A tyrosine on a lysine-rich helix was the landmark of this site, with side chains from two binder helices gathered around it. It belongs to the target, glucosyl-3-phosphoglycerate synthase from the Patescibacteria group, and the binder was a 74-residue minibinder. Nothing here rests on a binding experiment: every structure and outcome is a prediction.

Target sequence: MKLTVVIPALNEQQDLPRTLDSLKFADEILVIDSGSTDQTVSLAKKAGAKVIHHAFENFADTRNFADSQAKNDFILSIEADVVVPKQLAQEIASLPDTPAVYRIGRINIIFNKPILHTDWGPKDDNHIRLYHRSLGSWGGQVHEQFVTNSHPHQLRHHLLHYNYNHVSEFIDKINTYSDLEVKKRLARHQSFSYLNLFLEPTKDFIKRYFYKLGFLDGLHGFFLSLLQAIYYLTVNIKLKSAST

Starting binder: MSPERSPSDPFRSRDDPDLPESDRLFNRFFDTLMLGSGPAARRELERLIDRMRNSDDPEARENYRIFQDVLDLL

In silico complex, binder last:
């Protein structure tokens, strides 16, 4: 099939070169720049990508704009920190030219390890990412998704997503997202309770480590399950402080 | 910078309407098991297992026996 890969980008100079290097199999590479102030645009052009500026409104708008600018009708929509492995590229190249919609799972690489379970695996991170643009469009403002009446096919191979390189990045996200969660709970009139202080972190750990088979990710699975429990502990501590 | 709220966001609220049914059923089973008591709690646990077995979510259908085994120990 003739394929355009679309990549929204904003200040991605560190990750974008690895992503673009994996895309040599594509017929067109389109980078949608939302106002980068670093080397993102120059690195994209150097790698042979077409760069188009588009002011950011939301992620669905950015992806729909990208699809409208593509040369080809088949679109692979990915992020600037995602890599297409050789086996996935070969699978895509073998697909028929008939209009269709495809789900592709992502293997999250966290602290230099591919995570296959722990609620981070390609079964959990599995969305429509390859499609004929005539079959739908992107919707949603917070959780953008490709809206279609077509039944999606499942690809066998996965993308690689280089998510967190260092534990400090994960801890920074715990701090940021726990603030957002507390605001959300306060808006819903949800108050602190000592029960939730202990039960919520425990429930999440048991879900990730046991139910989601986090123990199969070895020591990383244990630490990721513990870090997520710490997130819920942090939410409850912050909720107590905000409620007094 | 990648979107912070991509489909793989590990920091989803438990009240997130986009949570898979398997996750929602796990949350309700856990809460009922830990907080409920008496015959009403047992009936709710049994009802939740039946929902898992008949769910459109493949993970729920694949894993309902784990929850049945837990209930059978009680």
């Amino acid at each position: 099939m003739k394929l355009t890969v679309v990549i929204p980008a904003l200040n991605e100079q560190q990750d974008l070169p690895r992503t673009l290097d994996s895309l040599k199999f594509a017929d067109e590479i389109l980078v949608i720049d939302s106002g980068s102030t670093d080397q993102t645009v120059s690195l994209a052009k150097k790698a042979g990508a077409k760069v188009i500026h588009h002011a950011f409104e939301n992620f669905a708008d950015t992806r729909n704009f990208a699809d409208s600018q593509a040369k080809n009708d088949f679109i692979l929509s990915i992020e600037a920190d995602v890599v297409v492995p050789k086996q996935l590229a070969q699978e895509i190249a073998s697909l028929p030219d008939t209009p269709a919609v495809y789900r592709i799972g992502r293997i999250n690489i966290i602290f230099n390890k591919p995570i296959l379970h722990t609620d981070w695996g390609p079964k959990d991170d599995n969305h429509i990412r390859l499609y004929h643009r005539s079959l739908g469009s992107w919707g949603g403002q917070v959780h953008e998704q490709f809206v279609t009446n077509s039944h999606p096919h499942q690809l066998r191979h996965h993308l690689l997503h280089y998510n967190y390189n260092h534990v400090s990045e994960f801890i920074d996200k715990i701090n940021t997202y726990s603030d957002l969660e507390v605001k959300k709970r306060l808006a819903r009139h949800q108050s602190f309770s000592y029960l939730n202080l202990f039960l919520e972190p425990t429930k999440d750990f048991i879900k990730r480590y046991f139910y989601k088979l986090g123990f199969l990710d070895g020591l990383h699975g244990f630490f990721l399950s513990l870090l997520q429990a710490i997130y819920y502990l942090t939410v409850n501590i912050k909720l107590k402080s905000a409620s007094t | 910078m990648s979107p912070e709220r991509s489909p793989s966001d590990p920091f989803r609220s438990r009240d997130d309407p986009d949570l898979p049914e398997s996750d929602r059923l796990f949350n309700r089973f856990f809460d009922t098991l830990m907080l409920g008591s008496g015959p009403a709690a047992r009936r709710e646990l049994e009802r939740l297992i039946d929902r898992m077995r008949n769910s459109d979510d493949p993970e729920a259908r694949e894993n309902y026996r784990i929850f049945q085994d837990v209930l059978d120990l009680l």

That tyrosine, target Y211, initially met binder S22 and F26 from helix 1 and N63 and F67 from helix 3. Helix 1 also ran past target K203, K207 and K212, while the binder's long N-terminal loop set F11 among target F170, I174, Y177 and Y231. Each mutant was built on the best design so far, the baseline, and compared with it.

The first mutant, N27D in helix 1, was predicted to bind more tightly. The asparagine had only grazed target K203, whereas the aspartate formed a salt bridge with target K207. The two side chains are nearly the same size, so the gain probably came from placing a negative charge among lysines. N27D entered the baseline.

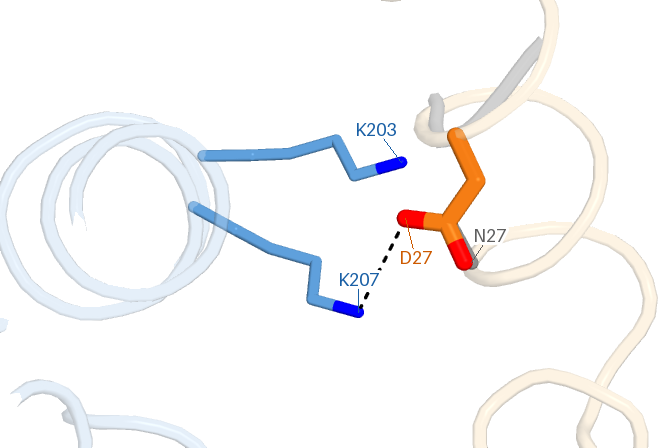
N27D beside target K203 and K207, with the old side chain gray, the new one orange and target residues blue. The close-ups each come from a single predicted structure, whose polar contacts are dashed; the discussion ignores those that don't recur across predictions.

D9W, in the loop, left predicted affinity about where it was. A glancing contact with target Y177 gave way to an equally faint one with target W120, so the large ring apparently found nowhere to bury itself. The baseline kept D9.

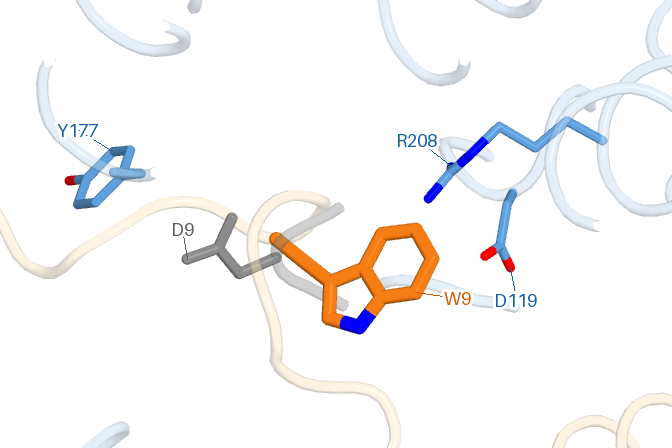
D9W with target D119, Y177 and R208.

Combining S22W, D23Q and F26Y in helix 1 made binding far less likely, by the model. In the baseline, binder S22 hydrogen-bonded to target Y211, D23 paired with target K212, and F26 lay against target K203, I206, K207 and Y211. The mutant could not be placed reliably, leaving both its contacts and the responsible mutation unknown.

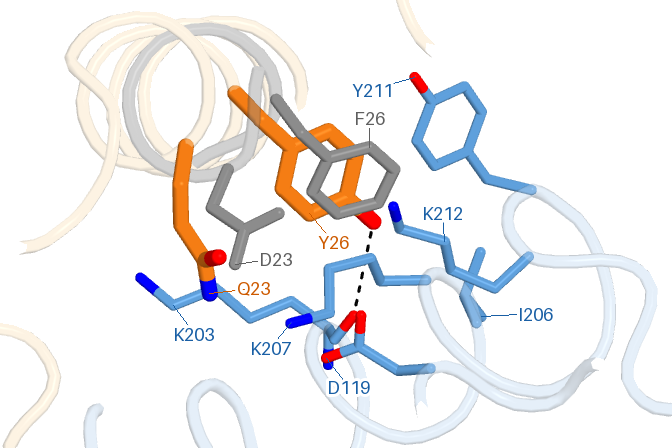
F26Y and D23Q with target D119, K203, I206, K207, Y211 and K212.

With F30W, further along helix 1, predicted affinity fell. Both rings touched target K203 and I206, but tryptophan exchanged target L199 for T202, and binder S13 lost its packing against target K184. The bulkier indole may have fitted this patch less well than phenylalanine.

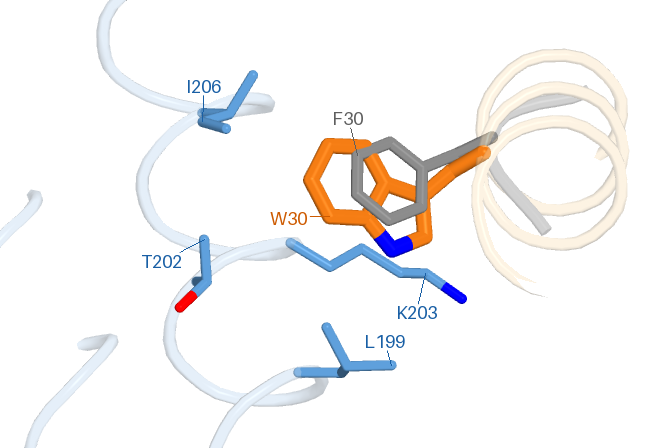
F30W among target L199, T202, K203 and I206.

R5M, D27P and F67Q together were predicted to be very damaging. They replaced a loop arginine resting on target F59, the helix 1 partner of target K207, and a helix 3 ring against target Y211. No dependable pose emerged. Proline both removes the charge and tends to disrupt helices, but this mutant could not separate the three effects.

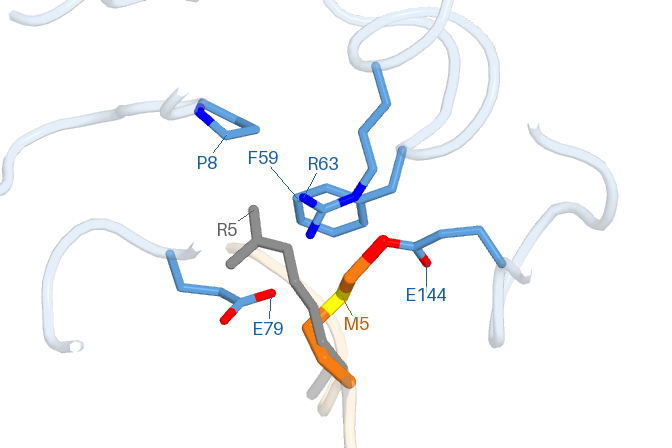
R5M with target P8, F59, R63, E79 and E144.

The mutant carrying D15E, D27L and F30Y was predicted to bind more weakly. Binder D15, in the loop, and D27 had formed salt bridges with target R188 and K207 respectively, and F30 had covered target L199, K203 and I206. Losing the charge at 27 plausibly contributed, although the new pose was too uncertain to interpret.

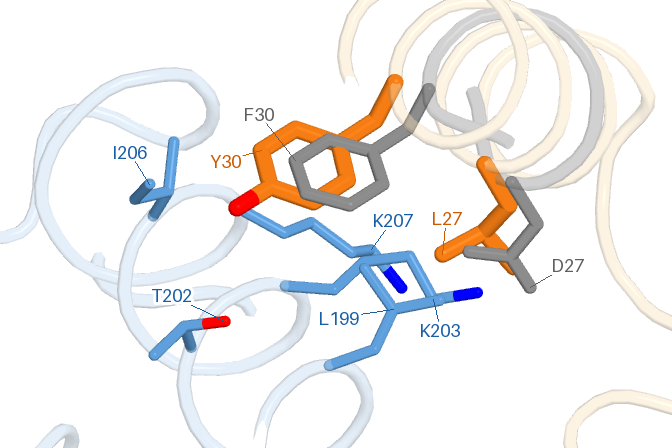
F30Y and D27L with target L199, T202, K203, I206 and K207.

P7K and R14D in the loop, with S22G in helix 1, were predicted to boost binding. Binder P7 had leaned on target H127; in a shifted pose, K7 reached target N163, Y164 and K173 and formed a salt bridge with E169. Binder R14 had paired with target E200 while sitting near the positive K203, whereas D14 paired with target R188, though close to the acidic E181 and E200. Binder G22 used its backbone to keep a hydrogen bond to target Y211.

Nearby, binder S6 and S8 gained backbone hydrogen bonds to target H161 and N163. A better-seated loop is a reasonable explanation, but no single mutation can take the credit. All three joined the baseline.

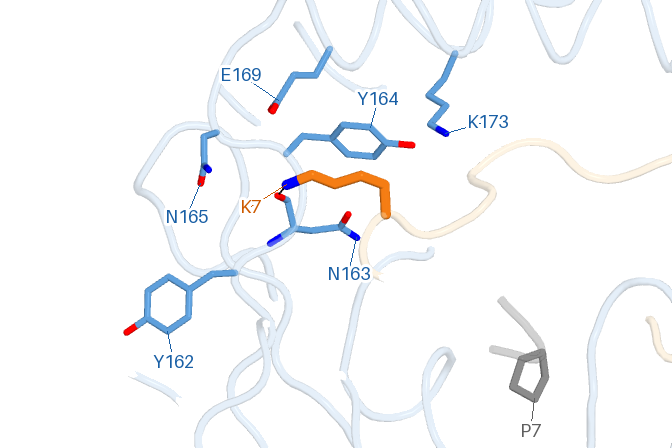
P7K with target Y162, N163, Y164, N165, E169 and K173, the old binder overlaid on the new pose.

N63L in helix 3 was predicted to diminish binding. The asparagine had hydrogen-bonded to the backbone of target Y211 and touched L213. Leucine, lacking a polar group, retained only the packing against Y211, and binder E59, E62 and F67 each lost a contact too. This suggests that the amide helped position helix 3.

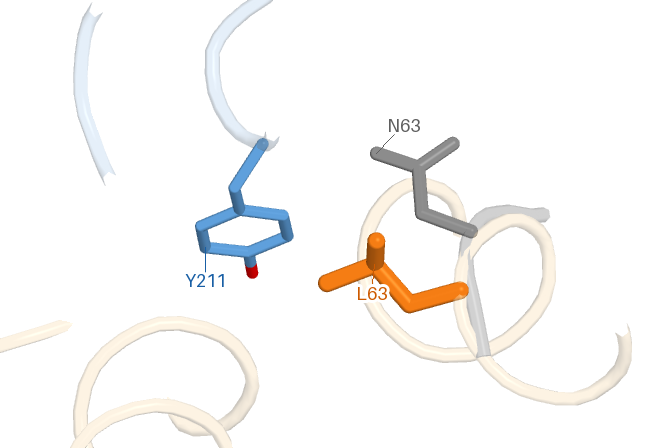
N63L beside target Y211, the old binder overlaid on the new pose.

With F11V, R12V and F30D, predicted affinity fell steeply. Binder F11 had filled the largely aromatic pocket around target F170, Y177 and Y231, the R12 backbone had bonded to target Y232, and F30 had rested on target L199, T202 and K203. The model found no convincing arrangement for the mutant. Stripping rings from two separate patches was probably costly, though neither change was tested alone.

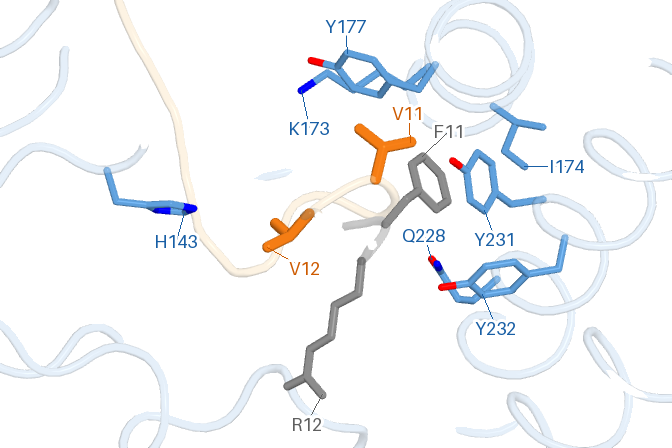
F11V and R12V with target H143, K173, I174, Y177, Q228, Y231 and Y232.

The loop mutations P3D, R5V and D9S were predicted to be tolerated, without a gain. Binder position 3 let go of target L10 and F56, position 5 moved from target F59 and E144 to Y177 and L180, and position 9 lost target H143 but kept Y177. The pose shifted, and binder K7 left target N163. Gains and losses seemingly cancelled, and the baseline stood.

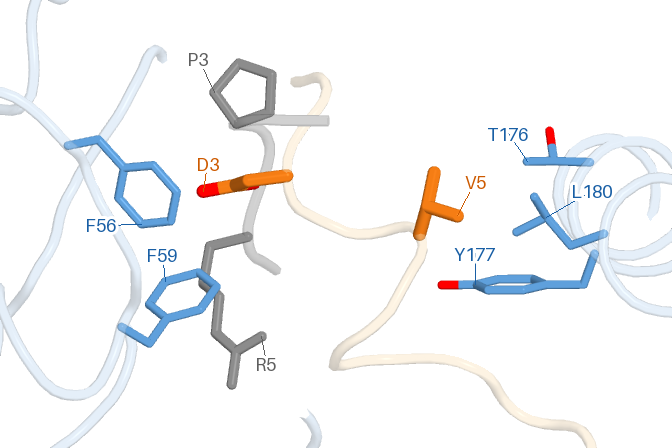
R5V and P3D with target F56, F59, T176, Y177 and L180, the old binder overlaid on the new pose.

A mutant with P3V, D27N and F67Y was much less likely to bind, by the model. Binder V3 lacked the proline's contacts, N27 merely brushed target K203 instead of pairing with K207, and Y67 still met target Y211. The pose moved, again separating binder K7 from target N163. Undoing the helpful N27D likely explains part of the drop.

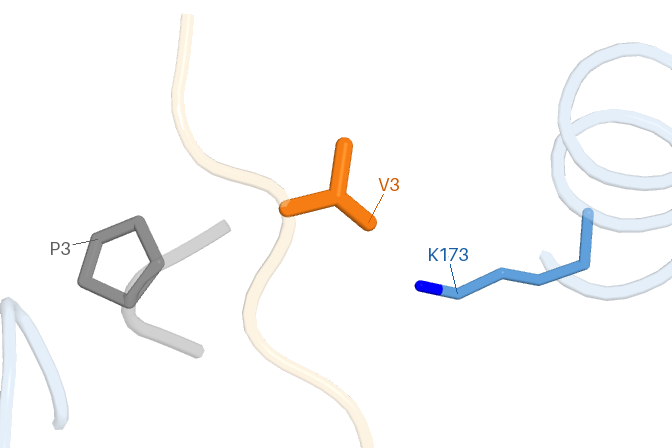
P3V with target K173, the old binder overlaid on the new pose.

M1R, at the binder's N-terminus, made little difference to predicted affinity and was not kept. Methionine had lain against target F56, which arginine hardly reached, so that contact appeared to be worth little.

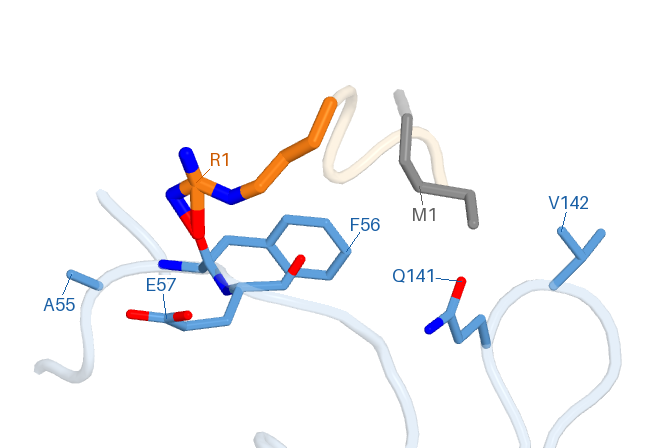
M1R with target A55, F56, E57, Q141 and V142.

P3D on its own was predicted to bind about as tightly as the baseline, which stayed unchanged. Packing against target L10 and F56 disappeared, as did the bond from binder S6 to target H161. The tip of the loop again looked forgiving.

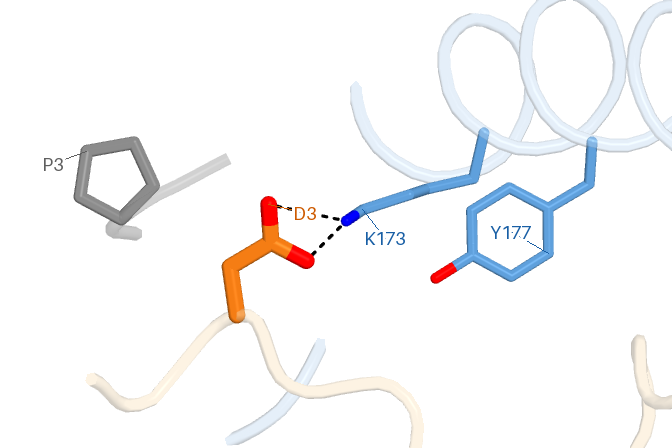
P3D with target K173 and Y177, the old binder overlaid on the new pose.

The loop mutation D14N was predicted to be neutral and was not adopted. Asparagine gave up the salt bridge to target R188, keeping only faint contacts, but also escaped the like charges of target E181 and E200. Attraction and repulsion may have roughly balanced in this mixed patch.

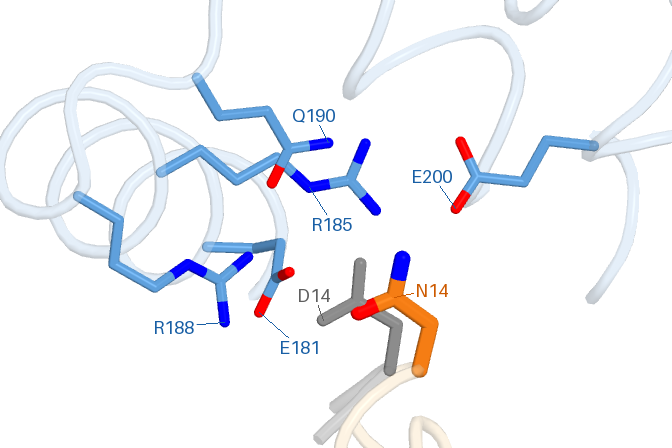
D14N among target E181, R185, R188, Q190 and E200.

R5E, D23P and E59N were predicted to diminish binding severely. Each removed a salt bridge: binder R5 had paired with target E144, while D23 and E59 had converged on target K212 from helices 1 and 3. With no trustworthy pose to inspect, the lost charge pairs and the proline in helix 1 all remained possible causes.

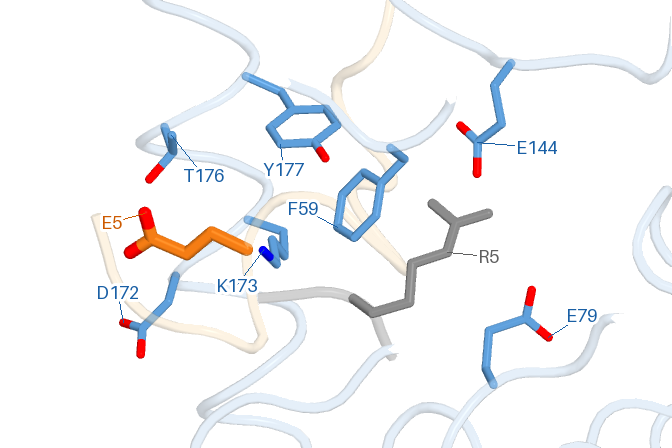
R5E with target F59, E79, E144, D172, K173, T176 and Y177, the mutant overlaid on the earlier pose.

D27P alone was predicted to bind far more weakly. Proline touched target K203 but could not replace the salt bridge to K207, and binder M34 came away from target L199. Since proline has no backbone NH, distortion of helix 1 may have compounded the lost charge. This mutation could by itself account for the earlier result with R5M and F67Q.

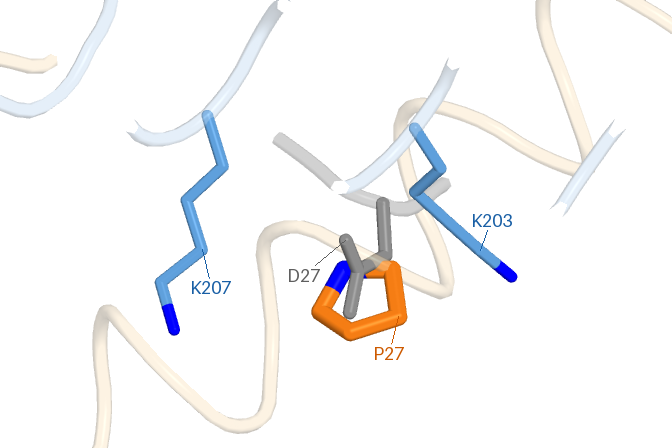
D27P beside target K203 and K207.

With D9N in the loop and F67P and V70I in helix 3, predicted affinity rose sharply. Binder N9 stayed against target Y177 but lost the aspartate's hydrogen bond to H143. Binder P67 only skimmed target Y211, where phenylalanine had packed, and position 70 had no lasting target contact before or after. Elsewhere, binder I66 settled onto target Y211 and D23 gained a salt bridge to target K207, while binder F26 and E59 lost some packing. The helices may have adjusted favorably, but the contacts do not explain so large a gain. All three mutations were kept.

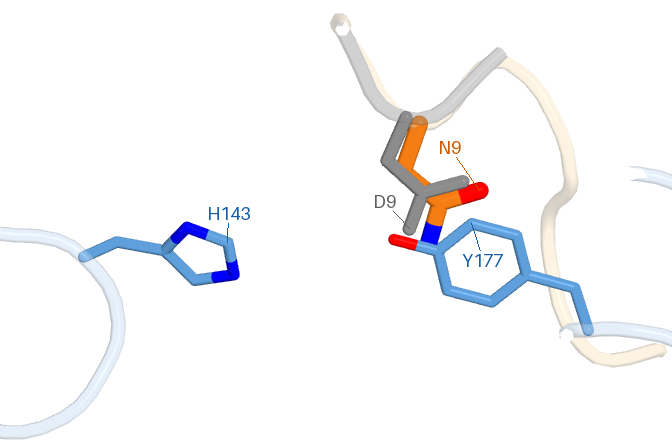
D9N with target H143 and Y177.

That mutant was the best overall, carrying P7K, D9N, R14D, S22G, N27D, F67P and V70I. Its interface was modelled with confidence, and it was predicted to bind far more tightly than the starting design.

Final binder: MSPERSKSNPFRSDDDPDLPEGDRLFDRFFDTLMLGSGPAARRELERLIDRMRNSDDPEARENYRIPQDILDLL

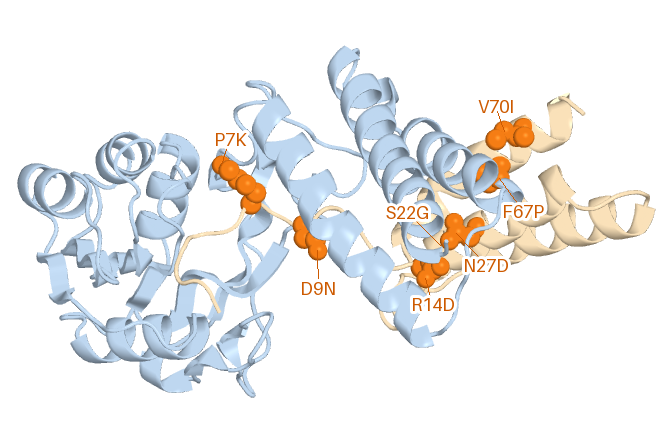
The final complex, with the target pale blue, the binder pale orange and side chains that differ from the start as orange spheres.

For this target, the predictions favored acidic side chains facing the lysine-rich helix. The clearest case was binder D27 against target K207, accompanied by binder D23, D31 and E59 along target K203, K207 and K212. Phenylalanines at binder positions 11, 26 and 30 supplied much of the nonpolar packing, although 11 and 26 were changed only in combinations. Around target Y211, the model preferred a hydrogen-bonding asparagine at binder 63, with G22 and I66 alongside. In the favored loop, binder K7 lay by target N163, and D14 and D15 faced target K184, R185 and R188, though the charge at 14 was dispensable.

The predictions argued against removing the charge at binder 27, enlarging F30 to tryptophan, replacing N63 with leucine, or putting proline into helix 1. Proline's effect depended on its location, since the best design had one at 67. Binder positions 1, 3 and 9 appeared to leave the most room for variation.